Engineer: What surface does this minibinder cover on its target, the Ycf48-like protein from Flavobacterium?

The target sequence is: MKEIFITFVISFSLLACKTSQKNTLNFIDSIKIDTLLIEQMSSRALLIDKDHLWFGTNQGKFGCIHLKNKSTYISNVIEKNKKFDFRSIAQTNKDVFILSIANPAILYKINKKTKIVEKVYEEHHENVFYDAMLFINNKVGFAIGDPINGYPCIIKTENGGLSWKKIEAIHLPLFISGESFFAASNTNLNYKNGTLFMVSGGRSANLYTSMNKGLKWNKKPTPIIQGESMTGIFTSDFFNDKIGIIAGGNYENLNDNTQNKAITLDGGKSWQLLAQNEAFGYASCIQFVPNSKGKSLLATTATGVFYSQNRGKNWKKLLSDNDFIAFRFLNSKTAIASGKNKIVRFNLE

The starting binder, of 88 residues, is: MFKFPDDSPLTTSSQHFLAKFVNEYRNSSNPEIRRLAQRLAQFGEPGAKPTKEDLLSVREEGKRVLKDNKEPRAAFALLATALDDDFL

Folding the sequences together gives this model.
């Protein structure tokens, strides 16, 4: 801090001129990896319930890992000879839910104590493709999927996942041709302070918000790269209903670090592009670090694992490994990450 | 319409994207794209058991053949992601 701040009259103008503060990035210098599982699979669907990790796989299976002792349960293939790709996962107090992406789209309820599996929804359509799922409380949950006839497929439960119903098109936003969702890490659907947030990609990349539990949606444009079928928003997170982060990029040019990350401070009314021509390329998962007051971020990307302490203005590469696709924080220093053939603990140090 | 046999070793995501690509491009006017789609259709023949090496090989052919053709290249990018997830 400069001594000239002691002069009282000058202090008002100097209070607006912040000196560079670098200490938060120096708190996190590395990631120490602790392997929890090595298995021939890909996992994009992660859920932390207290000291347990639940996950869905592309092998028609789910699993559960006790994070303290590493005791591991992996299911049999749920439907014999069907390696469903479960890219969506969500929970209530008693149950875990997994949803496959493509035809047929099948939603299973898993009892947390018994591991008994029950099919609670299925949909058969050549173009069905579900991208993300969440519960907003123990009764109400949502899954979002790629548009059919111009409208996103959204299913809703109001009875704790016992049954699910499609939201009628009259309540849904019309997507432009080539606008869709990406099932990268189950992070393109969020709920904060009474607002649902979903993010799109492809020919157009938008934020959609609903304040009435999916019955009306407001479209908000974003500055994220868009216009090609594999461009757009792949991942998002919201600290609250005002502060949010979106990321993704051009999946056909994984190293391109332009127009692929942006922040809002006003609930998506306006956006600021972040770290242009810098930091990571295509991002599959971005999340706020817990207990960082919406300032610290981690991202798994095609160019490594990146950390920011200043709302994505500056980034530090903590890992060069690009095999991680999805992660969720356990606490401010620990995350669980998955991708190709492994599930690991990130210890942020 | 092309579809995989019930006993295919591929994940349903790989089957989905392979079938969509084959159905769109097996009659392409571009002979290299058509041959690529026809090669992919062989994975759906009765009794087909594609190996990891077969899938990696077709992925590399797709990158080479499709680099200058935006629509089939974009469609193949989804397929390549699913194939990477199946075997890597």
């Amino acid at each position: 801090m400069k001594e000239i701040f002691i002069t009282f009259v000058i202090s008002f103008s100097l209070l607006a001129c912040k000196t560079s503060q670098k200490n938060t990035l120096n708190f996190i210098d590395s990631i120490k990896i602790d392997t929890l599982l090595i298995e021939q699979m890909s996992s994009r669907a992660l859920l932390i319930d207290k000291d347990h990790l639940w996950f869905g796989t592309n092998q028609g299976k789910f699993g559960c890992i006790h994070l303290k002792n590493k005791s591991t349960y992996i299911s049999n293939v749920i439907e014999k000879n069907k390696k469903f790709d479960f890219r969506s996962i969500a929970q209530t107090n008693k149950d875990v839910f997994i949803l496959s992406i493509a035809n047929p789209a099948i939603l299973y309820k898993i009892n947390k104590k018994t591991k008994i599996v029950e099919k609670v929804y299925e949909e058969h359509h050549e173009n069905v493709f579900y991208d993300a799922m969440l519960f907003i409380n123990n009764k109400v949950g949502f899954a979002i999927g790629d548009p059919i006839n111009g409208y996103p497929c959204i299913i809703k439960t109001e009875n704790g996942g016992l049954s699910w119903k499609k939201i009628e098109a009259i309540h849904l936003p019309l997507f432009i041709s080539g606008e869709s969702f990406f099932a990268a890490s189950n992070t393109n659907l969020n709920y904060k302070n009474g607002t649902l947030f979903m993010v799109s990609g492809g020919r157009s990349a938008n934020l959609y918000t609903s304040m009435n539990k999916g019955l009306k949606w407001n479209k908000k444009p974003t500055p994220i790269i868009q216009g090609e079928s594999m461009t757009g928003i792949f991942t998002s997170d919201f600290f609250n209903d005002k502060i949010g982060i979106i990321a993704g990029g051009n999946y056909e040019n994984l190293n391109d670090n332009t127009q692929n990350k942006a922040i809002t401070l006003d609930g998506g009314k306006s956006w600021q592009l972040l770290a242009q021509n810098e930091a990571f390329g295509y991002a599959s998962c971005i999340q706020f670090v817990p207990n960082s007051k919406g300032k610290s971020l981690l991202a798994t990307t095609a160019t490594g694992v990146f950390y920011s302490q200043n709302r994505g203005k500056n980034w530090k590469k903590l890992l060069s490994d690009n095999d991680f696709i999805a992660f969720r924080f356990l606490n401010s220093k620990t995350a669980i990450a998955s991708g190709k053939n492994k599930i690991v603990r990130f210890n942020l140090e | 319409m092309f579809k995989f046999p019930d006993d295919s070793p591929l994940t349903t995501s790989s089957q989905h994207f392979l079938a969509k690509f084959v159905n769109e491009y097996r009659n392409s006017s571009n002979p290299e794209i058509r041959r690529l789609a026809q090669r992919l259709a062989q994975f759906g023949e009765p009794g087909a058991k594609p190996t990891k090496e077969d899938l990696l090989s077709v992925r590399e052919e797709g990158k080479r053949v499709l680099k200058d053709n935006k629509e089939p290249r974009a469609a193949f990018a989804l397929l390549a992601t699913a194939l990477d997830d199946d075997f890597l």

Analyst: It covers mostly loops, which mix charged side chains with exposed hydrophobic ones. Binder helix 1 lies against target K83, F84, D85 and F129. Helix 4 runs from target E228 and E252, past M230 and Y251, to a basic patch at R44 and R87. All structures and binding effects here are computed, not measured.

Engineer: What comes of T12S with L83F?

Analyst: Predicted binding is about the same, so the starting design remains the incumbent, our best so far. In helix 1, serine keeps threonine's hydrogen bonds to the backbone of target K83 and adds one to that of target D85. Packing on target F84 goes, however, as does binder T11's against target N58, so gains and losses may cancel. Binder position 83 has no steady target contact either way.

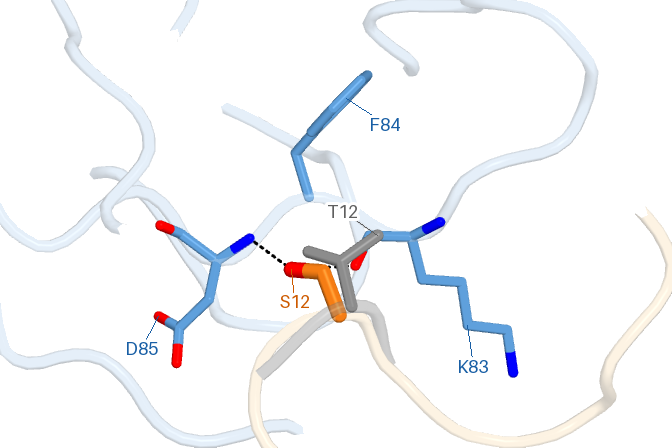
T12S beside target K83, F84 and D85, with the old side chain gray, the new one orange and target residues blue. Throughout, dashed lines are the polar contacts of just the one model drawn; the discussion ignores those that don't recur across predictions.

Engineer: How about M1H, at the binder's N-terminus?

Analyst: Predicted affinity holds roughly level, and the incumbent stays. Methionine only grazes target E126, and histidine finds no lasting partner. Elsewhere, binder D86 gains a hydrogen bond to target N58, without evident benefit.

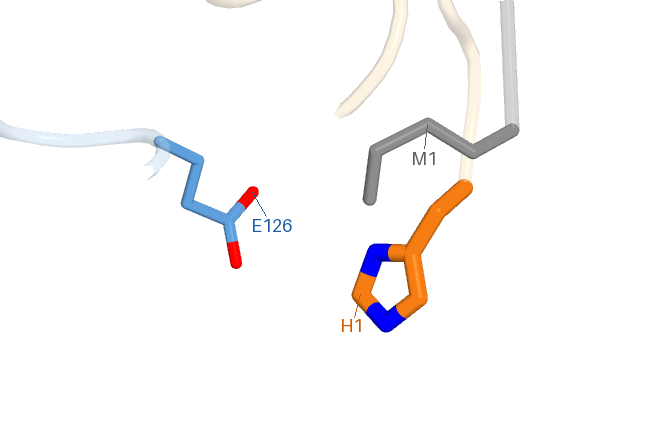
M1H shown with target E126.

Engineer: And T12I with K20A, both in helix 1?

Analyst: Predicted binding is essentially unchanged, and neither is kept. Isoleucine lacks threonine's hydroxyl, but retains the main-chain hydrogen bond with target K83 and packs against K82, K83 and F84. Alanine gives up lysine's hydrogen bond to target N127, which may be dispensable or offset by that packing.

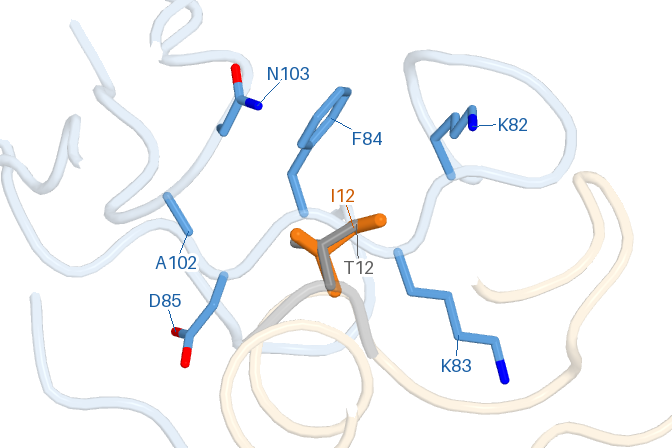
T12I among target K82, K83, F84 and D85.

Engineer: What happens with R73N, D84T and D86H in helix 4?

Analyst: Predicted affinity decreases sharply, and the design is set aside. In the incumbent, binder R73 forms a salt bridge with target E252, while D84 brushes target K340 and D86 brushes target N58 and Q59. The variant cannot be placed reliably on the target. Losing the bridge is a plausible cause, but three charges change together.

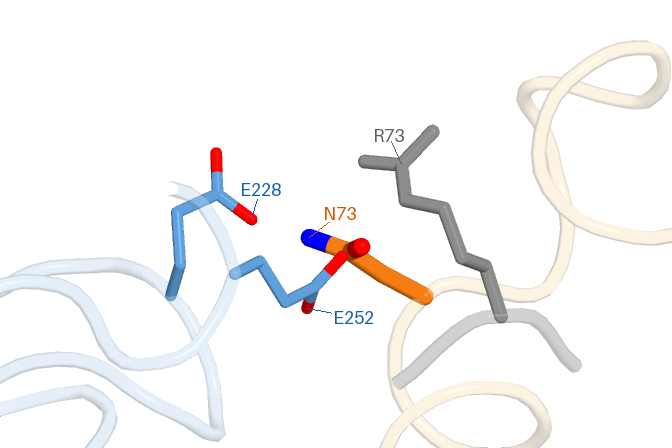
R73N near target E228 and E252, with the variant overlaid on the incumbent's pose.

Engineer: What about K20T with L88M?

Analyst: There is no real change in predicted binding, so the incumbent stands. Threonine drops the hydrogen bond to target N127, again suggesting that it matters little. At the binder's C-terminus, L88's backbone hydrogen bond to target N341 gives way to glancing contact with K340 and N341.

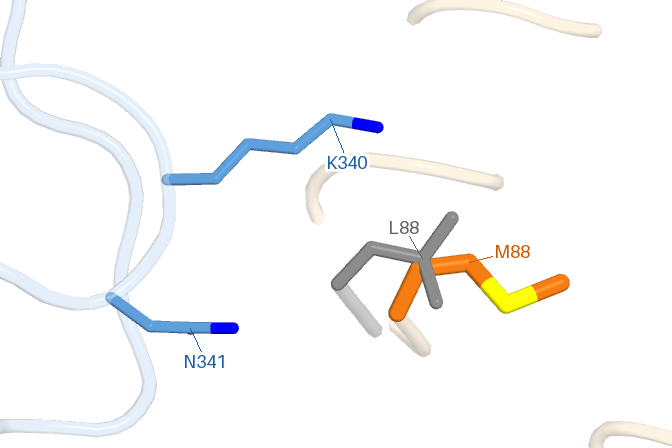
L88M next to target K340 and N341.

Engineer: How does the binder fare with D85R alone?

Analyst: Predicted binding is greatly reduced, and the substitution is rejected. This helix 4 aspartate forms salt bridges with target R44 and R87, rests against S42, and hydrogen-bonds to N58 through its backbone. With arginine, no dependable pose emerges. The likely reason is that a long, positive side chain now faces the target's own arginines.

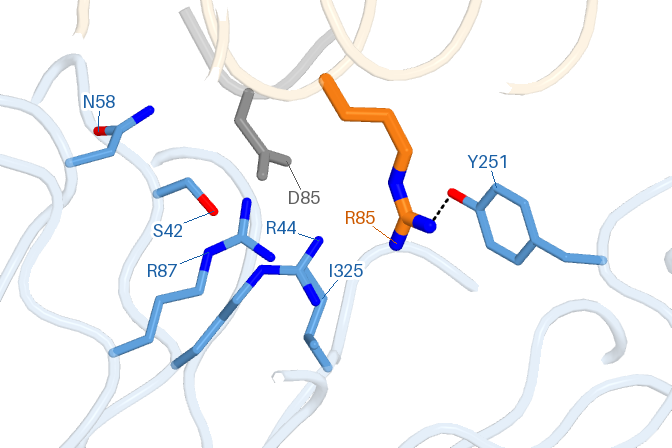
Binder D85R with target S42, R44, N58 and R87.

Engineer: Suppose the binder takes S13W, D85L and L88E.

Analyst: A large decrease in predicted affinity follows, and none is adopted. The binding pose is too uncertain to describe new contacts. Leucine cannot pair with the target's arginines, and tryptophan may crowd the spot where binder S13 hydrogen-bonds to target D85 and meets I101. Neither effect can be separated from that of the new C-terminal glutamate.

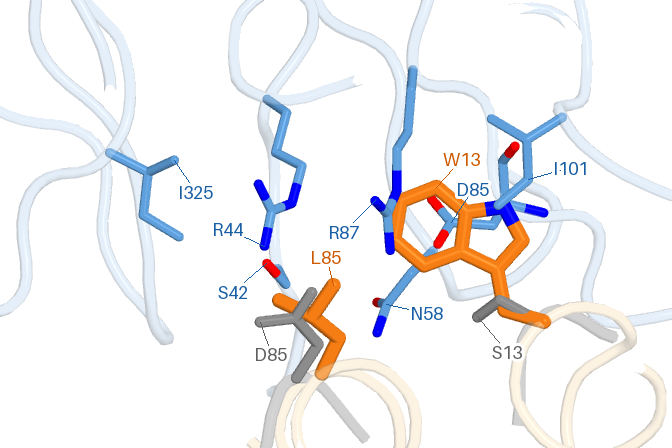
Binder D85L and S13W overlaid on the incumbent's pose, with target R44, D85, R87 and I101.

Engineer: And L10V, D85N and L88I together?

Analyst: Predicted binding is reduced, leaving the incumbent in place. Asparagine preserves the contacts with target S42 and N58 but not the salt bridges, which suggests that aspartate's charge matters beyond its shape. Other losses may contribute: binder loop position 10 stops skimming target K83, position 88 trades its bond to target N341 for a faint contact with Q40, and binder T81 no longer packs against target Y251.

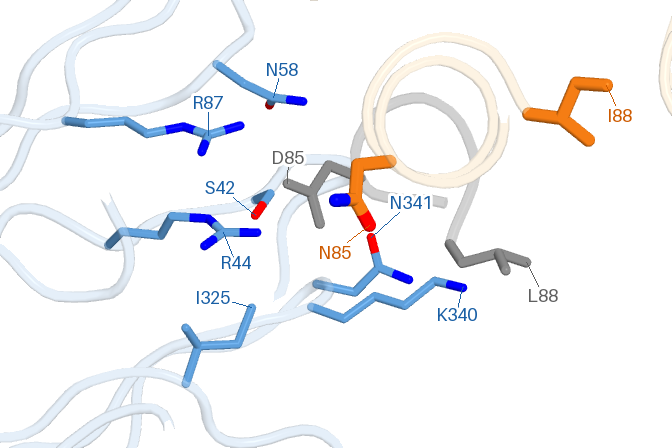
Binder D85N and L88I with target R44, R87, K340 and N341.

Engineer: What do T11S and A19R do?

Analyst: Predicted affinity increases, and this design becomes the incumbent. In helix 1, A19 has no steady partner, whereas arginine reaches target E126, packing against it, forming a salt bridge and hydrogen-bonding to its backbone. In the preceding loop, S11 still meets target N58 but loses K83. Binder D86 gains a hydrogen bond to target N58, while binder T12 loses its side-chain bond to target K83. Arginine looks the likelier contributor, though neither substitution appears alone.

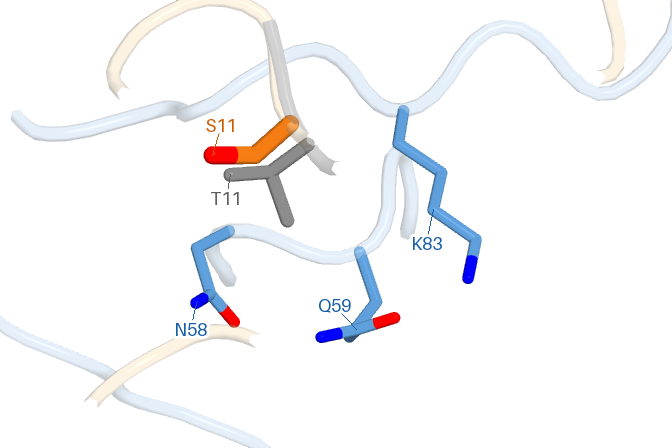
T11S beside target N58, Q59 and K83.

Engineer: On that binder, what about D6N, S13A and D85G?

Analyst: They reduce predicted binding and are dropped. In the incumbent, binder loop residue D6 lies against target K80 and holds K82 by a salt bridge and a main-chain hydrogen bond; asparagine merely brushes N81 and K82. Alanine packs against target D85 and I101 without serine's hydrogen bond. Glycine makes backbone bonds to target N58 and Q59, but forfeits the R44 bridge and S42 packing. Binder D86 also loses its bond to target N58. The missing charge pairs could explain much of the decline.

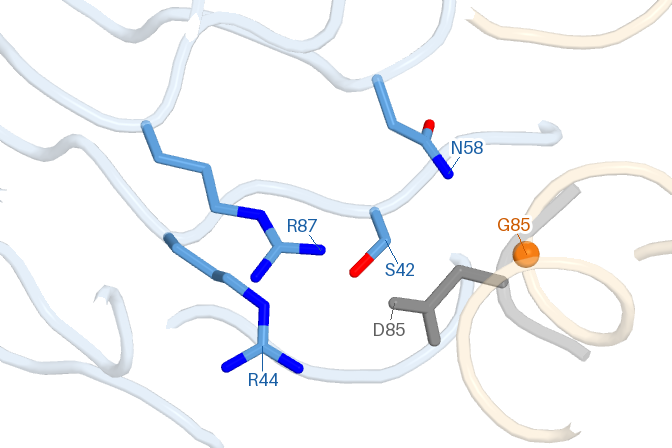
Binder D85G with target S42, R44, N58 and R87.

Engineer: And the binder substitution D85E?

Analyst: Predicted binding is improved, making this the new incumbent. Glutamate keeps the salt bridge to target R44, the backbone bond to N58 and the packing on S42, and adds a hydrogen bond to S42. Neighbouring binder D84 gains a salt bridge with target K340. The extra methylene seems to offer useful reach while preserving the negative charge.

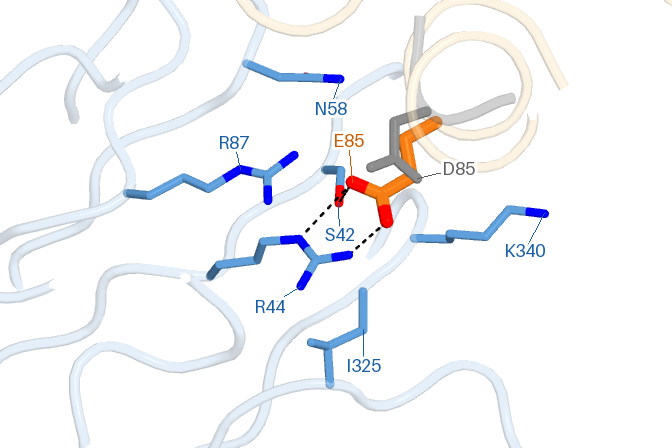
Binder D85E among target S42, R44, N58, R87 and K340.

Engineer: How does L78I with L88T compare?

Analyst: Predicted affinity decreases, so both leucines stay. In helix 4, isoleucine still meets target M230 and adds Y251. Threonine turns light terminal contacts into packing on target K340 and a hydrogen bond to N341. These apparent gains do not explain the result.

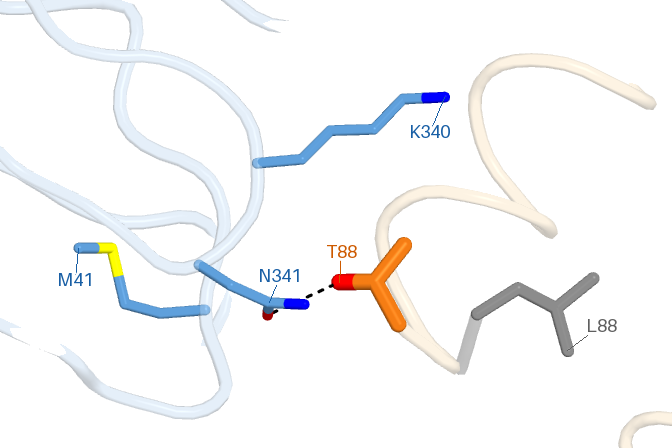
L88T near target M41, K340 and N341.

Engineer: What is the effect of S13G, L40V and A77L?

Analyst: They improve predicted binding, and all three pass into the incumbent. In helix 4, A77 hardly reaches target Y251, while leucine packs against both Y251 and E252, plausibly burying more surface. Glycine gives up the hydrogen bond to target D85, leaving only slight contact there and with I101. Position 40, in helix 2, has no steady target contact before or after. Leucine offers the clearest explanation, but its share is not isolated.

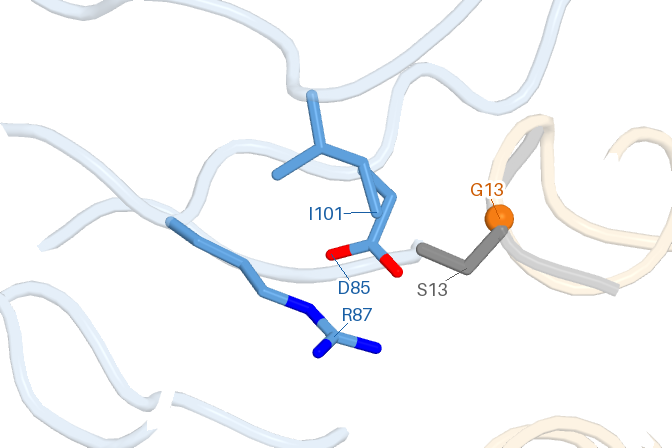
S13G with target D85, R87 and I101.

Engineer: What about H16F in helix 1?

Analyst: Predicted affinity stays about where it is, and histidine is retained. Both rings sit against target A102 and F129, and phenylalanine also meets N127. Elsewhere, binder L88 gains packing on target M41 while binder D84 loses its bridge to target K340, possibly an even trade.

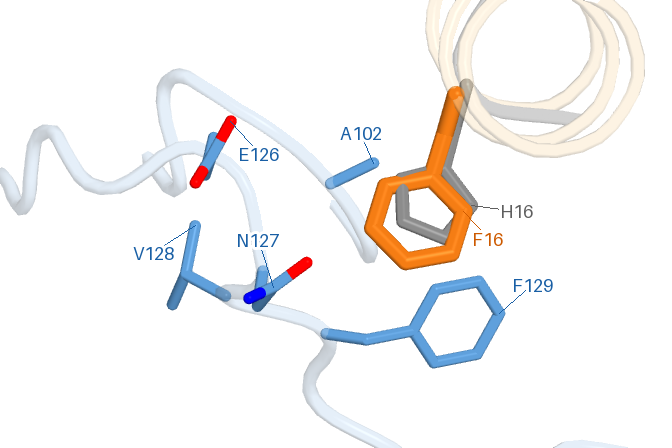
H16F beside target A102, N127 and F129.

Engineer: And K70E, R73W and L77I in helix 4?

Analyst: Predicted binding is reduced severely, and the incumbent holds. Binder K70 and R73 bridge to target E228 and E252 respectively. In the variant the pose shifts: E70 pairs with target R203, W73 just grazes target S229, and I77 has no stable contact. Binder K63 takes over target E252 and binder H16 reaches target N127, but binder T12 leaves target K83, F84 and D85 for I101. Removing positive charges opposite an acidic patch probably helps dislodge the binder, though the change at 77 may also count.

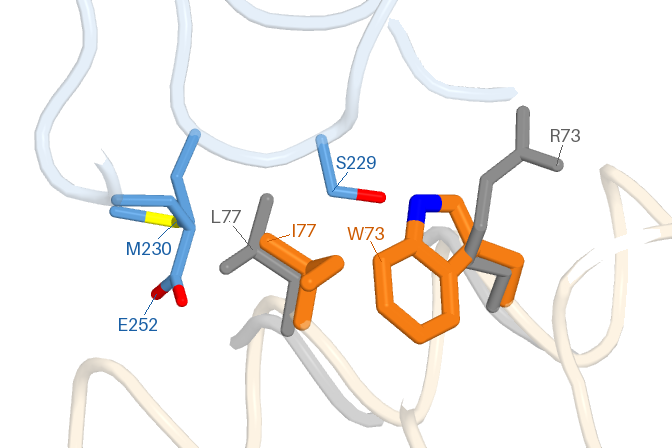
L77I and R73W with target S229, M230 and E252, the incumbent overlaid on the variant's pose.

Engineer: Which design is best overall?

Analyst: The one carrying T11S, S13G, A19R, L40V, A77L and D85E. Its predicted binding is greatly improved over the start, and its interface is modelled with confidence.

Its sequence is: MFKFPDDSPLSTGSQHFLRKFVNEYRNSSNPEIRRLAQRVAQFGEPGAKPTKEDLLSVREEGKRVLKDNKEPRAAFLLLATALDEDFL

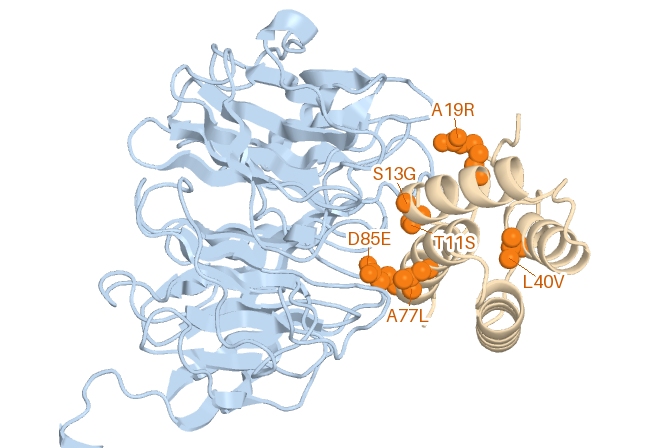
The whole final complex, with the target pale blue, the binder pale orange and side chains that differ from the start as orange spheres.

Engineer: So what does this target want from a binder?

Analyst: The predictions most clearly favor an acid at binder position 85, facing target R44, with glutamate ahead of aspartate. Along the rest of helix 4, they favor leucines at 77 and 78 against target Y251 and M230, and positive residues at 70 and 73 opposite target E228 and E252, though that evidence comes from combined substitutions. Binder T81, never varied, also holds target Y251.

On helix 1, the favored design has a backbone hydrogen bond from position 12 to target K83, a small residue at 13, rings at 16 and 17 against target F129, and arginine at 19 reaching target E126. Binder positions 1, 12 and 20 appear tolerant of the side chains tried. The predictions argue against neutralizing or reversing the charge at 85 and, less certainly, against bulk at 13 or removing the positive charges at 70 and 73.